The target is a sce7725 family protein from Burkholderia pseudomallei.

Target sequence: MYYPYLYARRGEVLAFRDVVNQLKADGTVIPVLEPVSSNISSLRLALDAAKKAAQPAYVVINPFLGKFKDVDDATKAWMIDAVSIVKSNPFVRPTFIAGQNETLPQLRAFVKAWGGREAGVTCPLR

Starting binder: DDHTMHVTITSEDAKSLEKLLEAVESGNSEKAKKGMRRFVKYAKRNNRLDLALFLFLILVSDQKSLEDRIEVVLNFLSFMKED

Every structure and binding effect described here is inferred by computation, not observed in an experiment.

Binder I9, on the first strand, makes a backbone hydrogen bond with target A119 and packs against target A119 and V121. Does I9E reduce the binder's affinity?

Prediction: Yes, greatly, so the starting binder remains the incumbent. E9 holds no steady contact, and binder M5 and H6 lose hydrogen bonds to the target. A charged side chain probably suits this nonpolar spot poorly, unsettling the strand pairing.

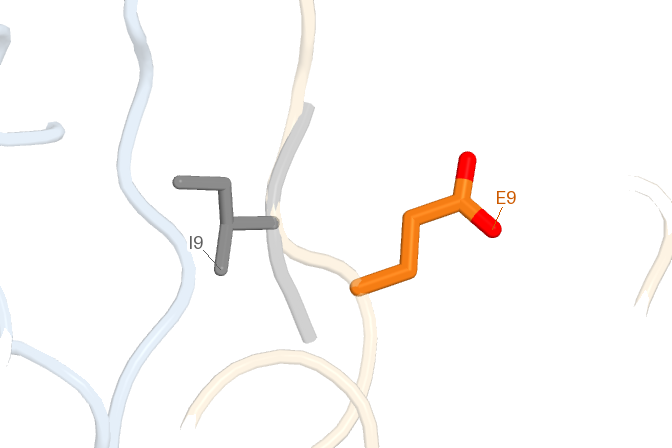
I9E, with the old binder overlaid on the new pose, the old side chain gray and the new orange; target residues, blue in these close-ups, are too distant to appear. Here and below, any dashes link polar atoms that lie close in one sampled model; the text counts only contacts that most of the models share.

Binder D62, on the third helix, rests against target L104. What is your best estimate: does D62G strengthen, weaken or preserve binding?

Prediction: Preserves it, by this estimate, and the incumbent stays. Glycine gives up the contact, suggesting that aspartate gains little from touching a leucine.

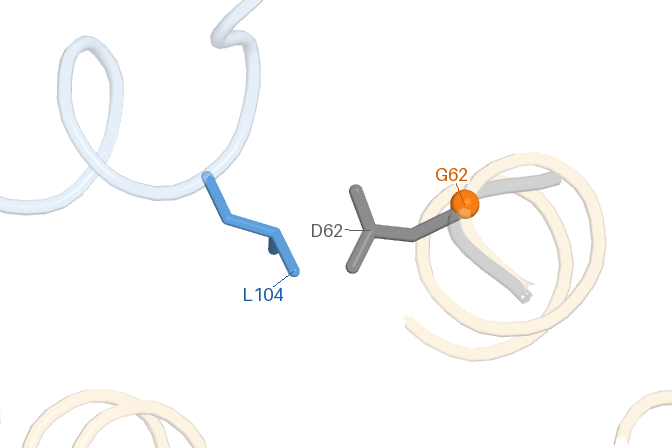
D62G beside target L104.

Binder H6 packs against target Y3, V32, Y58 and G120 and hydrogen-bonds to the target's V121 backbone. Binder T8 meets target Y3 and Y58, and binder S11 meets target G116. Does H6Y/T8L/S11N reduce binding?

Prediction: Yes, sharply. The mutant cannot be placed reliably on the target, so its contacts explain nothing, and no single edit can be blamed.

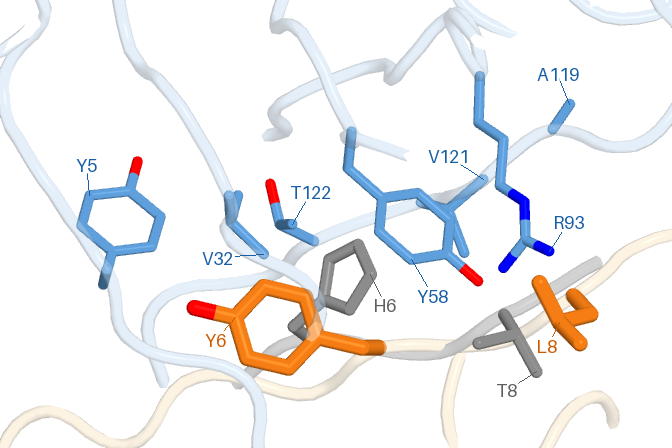
H6Y and T8L with target Y5, V32, Y58, R93, A119, V121 and T122.

Binder T4 lies against target Y5 and binder L59 against target L104, while binder V24 and L57 graze target L104 and L125, respectively. Can you say whether T4E/V24I/L57A/L59H raises binding?

Prediction: It doesn't; it lowers it. E4 and I24 keep the old contacts, but A57 loses touch and H59 only brushes target L104. Thinner nonpolar packing may contribute, though the edits are not separated.

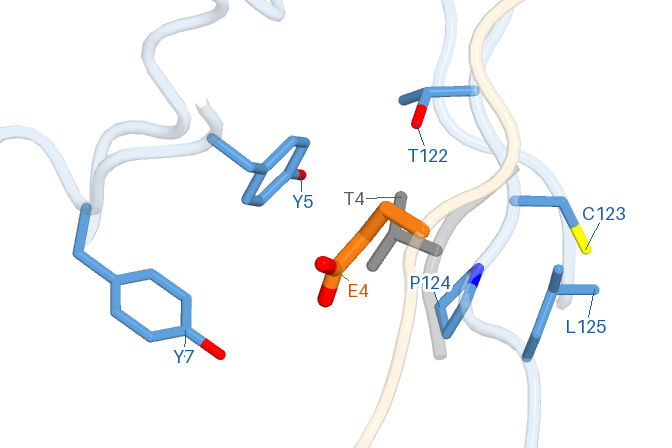
T4E with target Y5, Y7 and T122 to L125.

Binder D2 skims target R126, binder H3 pairs with and packs against target L125, and binder H6 sits among target Y3, V32, Y58 and G120. Does D2E/H3F/H6Y favour binding or disfavour it?

Prediction: Disfavours it. E2 now skims target L125, and F3 keeps the histidine's contacts. Y6 adds target T122 but lacks the hydrogen bond to target V121. These small shifts do not clearly explain the decline.

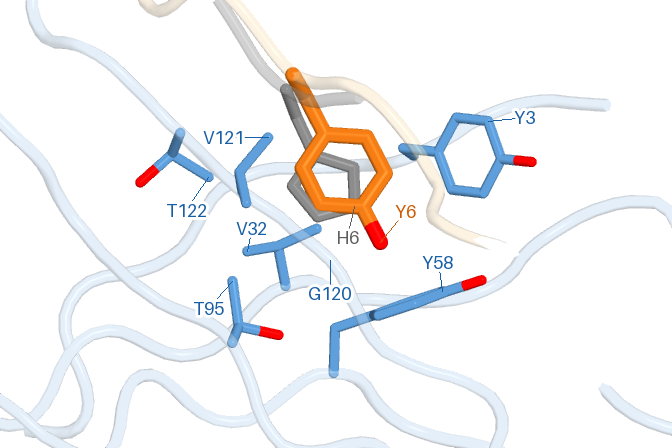
H6Y among target Y3, V32, Y58, T95 and G120 to T122.

Binder I9 covers target A119 and V121, binder L51 grazes target V121, and binder L59 and D62 meet target L104. Does I9L/L51Y/L59F/D62Y reduce affinity?

Prediction: Yes, it reduces it. F59 stays on target L104, and Y62 adds a hydrogen bond to target E102. However, Y51 has no steady contact, and L9 keeps its backbone bond but stops packing on target A119. Isoleucine's branching may fit this strand better, although leucine is not tested alone.

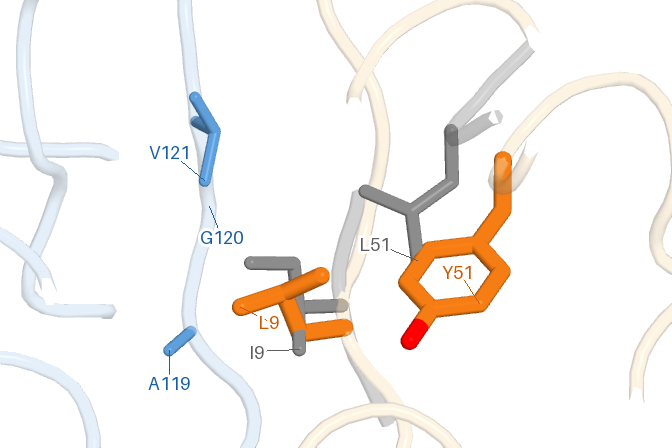
I9L and L51Y near target A119, G120 and V121.

Binder L17, on the first helix, packs against target V111. By your best estimate, does L17F strengthen, weaken or preserve binding?

Prediction: Weakens it, by this estimate. The ring reaches target L107 as well as V111, but binder E25 slips off target P105. The extra bulk may shift the helix.

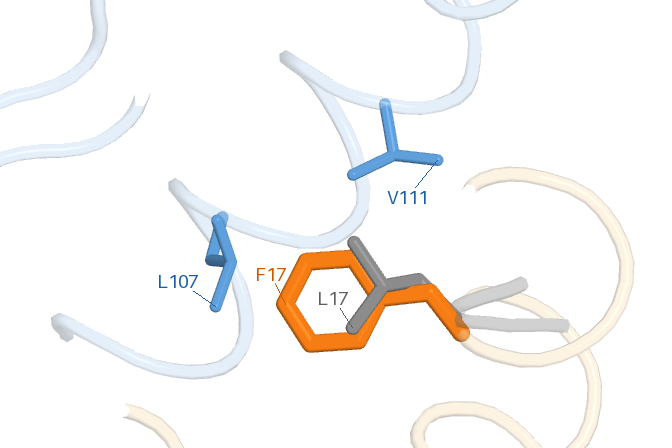
L17F against target L107 and V111.

Binder F54, on the third helix, touches target A98, V121, T122 and C123. Does F54I reduce binding?

Prediction: No, it increases it, and this mutant becomes the incumbent. I54 keeps all those contacts except target A98. Binder T8 now hydrogen-bonds to target Y3 and Y58, while binder H6 loses its bond to target V121. A smaller nonpolar side chain may let the paired strands settle more comfortably.

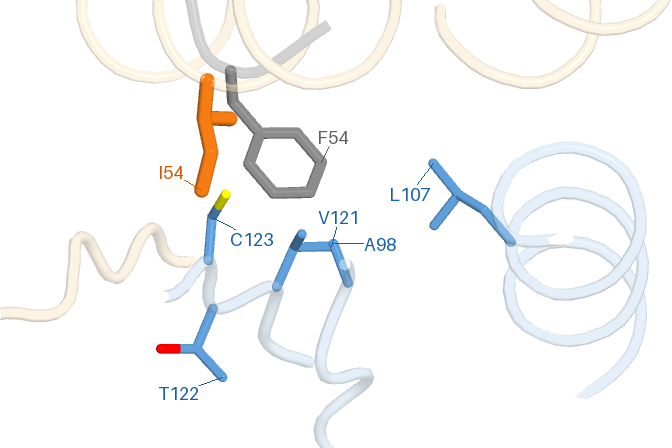
F54I with target A98, L107 and V121 to C123.

Binder V7 pairs with target V121 through the backbone. Can you say whether V7L raises binding?

Prediction: It doesn't; it lowers it steeply. The backbone bond survives, but binder I54 loses target V121. The longer leucine probably crowds the space between the binder's strand and third helix.

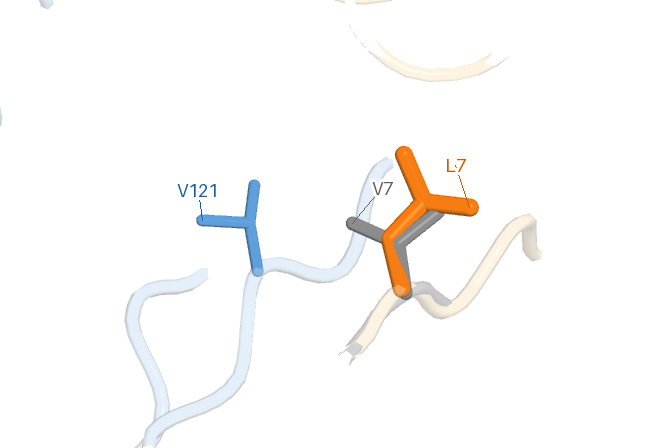
V7L beside target V121.

Binder T4 touches target Y5, and binder M5 hydrogen-bonds to target T122 and C123 and packs on target L125. Binder T8 bonds to target Y3 and Y58, while binder E18 grazes target V111 and K112. Does T4M/M5L/T8E/E18I favour binding or disfavour it?

Prediction: Favours it, and all four edits join the incumbent. M4 spreads across target Y5, I97, C123 and P124, L5 keeps the old contacts, and I18 packs against target V111 and K112. E8 loses the threonine's bonds and nears the like charge of target E118. Added nonpolar contact plausibly outweighs that cost, but no edit earns individual credit.

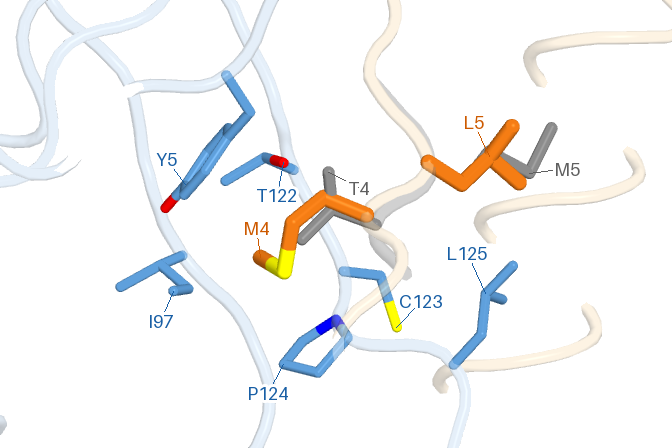
T4M and M5L with target Y5, I97 and T122 to L125.

Binder H6 contacts target Y3, V32, Y58, G120 and T122, and binder E8 is near target E118. Binder S11 brushes target G115, and binder L59 meets target L104. Does H6N/E8A/S11N/L59R reduce affinity?

Prediction: Yes, by a wide margin. N6 hydrogen-bonds to target T122 but packs only on target Y3. A8 and N11 make glancing contacts, and R59 leaves target L104. Lost packing may outweigh any relief from charge repulsion.

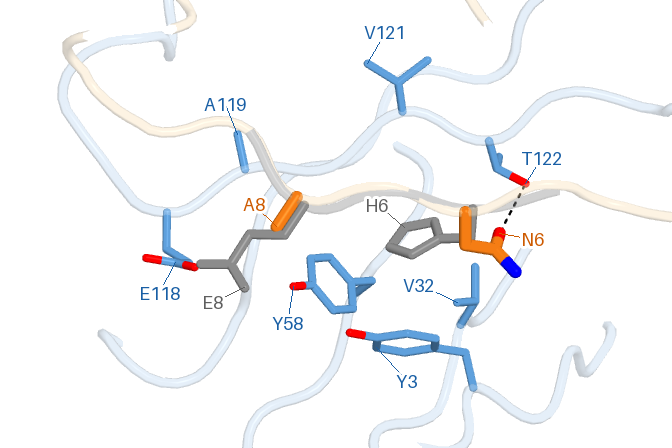
H6N and E8A with target Y3, V32, Y58, E118, A119, V121 and T122.

Binder V7 shares a backbone hydrogen bond with target V121. Would you estimate that V7A strengthens, weakens or preserves binding?

Prediction: Preserves it, by this estimate; the incumbent is unchanged. The bond persists while neighbouring contacts shuffle. Taken with V7L, this suggests that the position supplies mainly backbone and tolerates shrinking far better than growing.

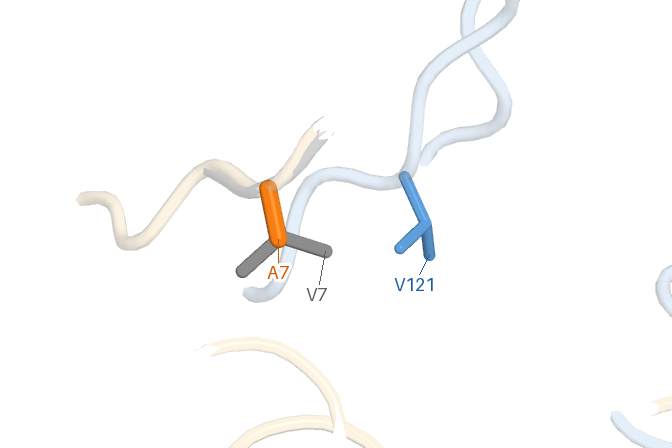
V7A beside target V121.

The ring of binder H6 nestles among target Y3, V32, Y58, G120 and T122. Does H6M reduce binding?

Prediction: Yes, it reduces it. M6 retains all but target T122, and binder E8 gains a hydrogen bond to target Y58. The contacts explain little, though a flexible chain may fit beside the target's tyrosines less snugly than a flat ring.

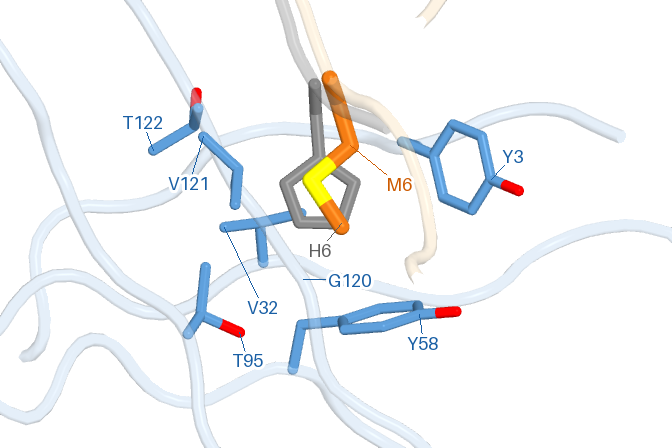
H6M among target Y3, V32, Y58, T95 and G120 to T122.

On the binder's first helix, S11 brushes and A14 packs against target G115. Binder E22 skims target R108 and K112, while binder E25 touches target P105 and forms a salt bridge with target R108. Can you say whether S11N/A14L/E22W/E25H raises binding?

Prediction: It doesn't; it lowers it drastically, and no trustworthy complex emerges. Removing two acids near the target's basic residues could hurt, as could bulk at binder position 14, but both are conjecture. S11N appears in three much weaker mutants, though never alone.

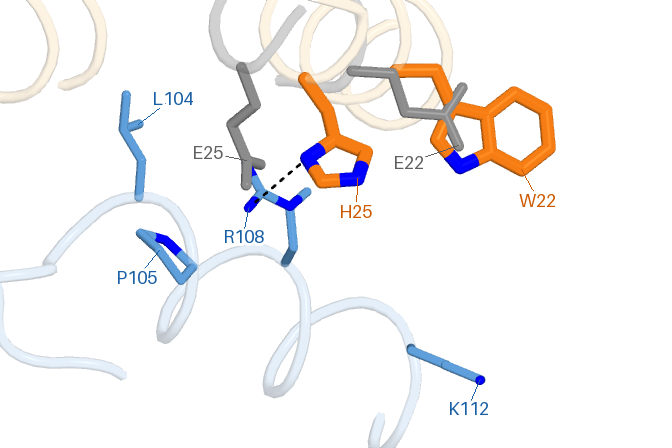
E25H and E22W near target L104, P105, R108 and K112.

Binder D1 has no steady target contact, binder V7 pairs with target V121, and binder S11 brushes target G115. Does D1S/V7A/S11P favour binding or disfavour it?

Prediction: Favours it, and this mutant takes over as incumbent. S1 stays free, A7 keeps the backbone bond, P11 packs against target G116 and R117, and binder I9 gains packing on target A119 and G120. Proline may steady the start of the first helix against this target loop. Since V7A alone is neutral, that is plausible, but S11P is not isolated.

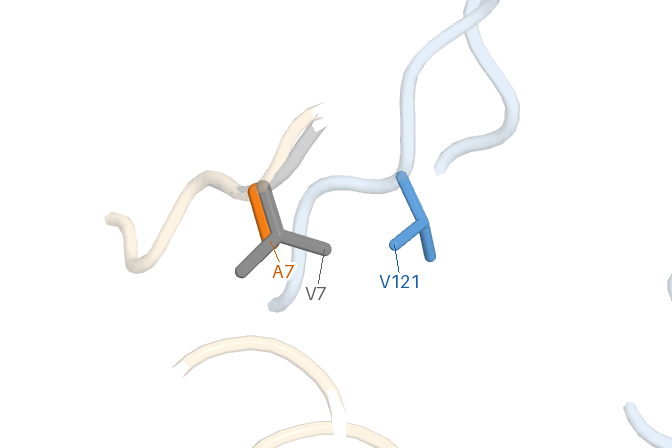
V7A next to target V121.

Binder D2 skims target R126, binder A14 meets target G115, and binder Y42 has no steady target contact. Binder H6 occupies its usual site and again hydrogen-bonds to target V121. Does D2S/H6F/A14S/Y42K reduce affinity?

Prediction: No, it leaves it about as is, and the incumbent stands. S2 and K42 make no steady contact, while S14 keeps target G115. F6 retains target Y3, V32, Y58 and G120, losing T122 and the hydrogen bond. Binder E8 now bonds to target Y3 and Y58, which might compensate, or the ring may simply substitute well.

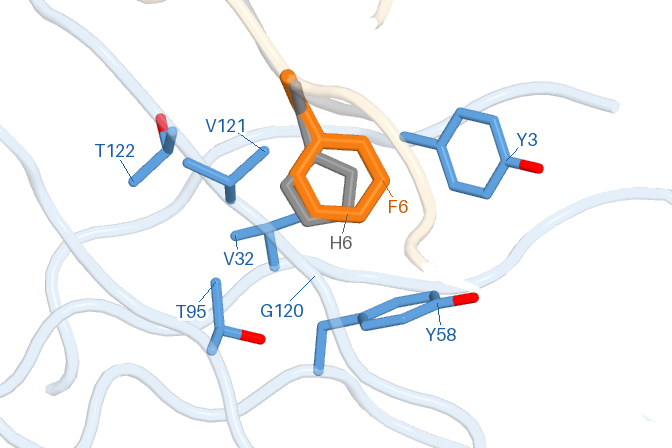
H6F among target Y3, V32, Y58, T95 and G120 to T122.

The best design overall carries D1S/T4M/M5L/V7A/T8E/S11P/E18I/F54I. It has a confidently modelled interface and is predicted to bind far better than the starting binder.

Final binder: SDHMLHAEITPEDAKSLIKLLEAVESGNSEKAKKGMRRFVKYAKRNNRLDLALILFLILVSDQKSLEDRIEVVLNFLSFMKED

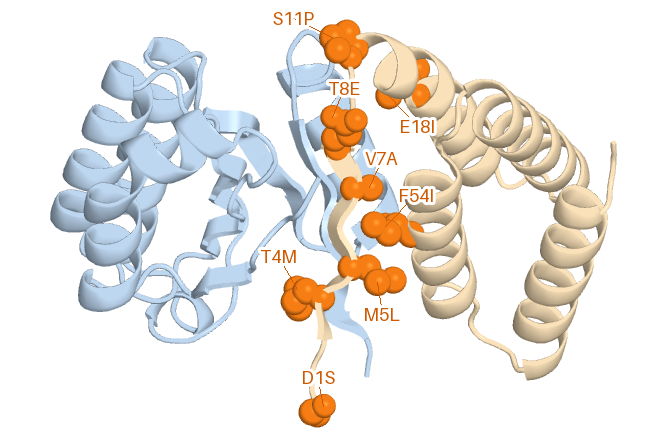
The final complex, with the target pale blue, the binder pale orange and side chains that differ from the start as orange spheres.

The predictions favour a strand whose positions 3, 5, 7 and 9 pair by backbone with target L125, C123, V121 and A119. Along it, they favour isoleucine at 9, valine or alanine at 7, and histidine, or perhaps phenylalanine, at 6 beside target Y3 and Y58. Methionine at 4 and proline at 11 look useful, although each arrives with other edits.

On the binder's helices, the favoured design places medium-sized nonpolar side chains at 17, 18 and 21 against target L107 to K112, at 54 against target V121, and at 58 and 59 against target L104. Its glutamates at 22 and 25 form salt bridges with target R108, while the side chain at 62 seems dispensable.

The clearest predicted liabilities in the binder are glutamate at 9, leucine at 7, methionine at 6 and phenylalanine at 17 or 54. Asparagine at 11, tyrosine at 6 and polar replacements at 59 are suspect only from combined edits.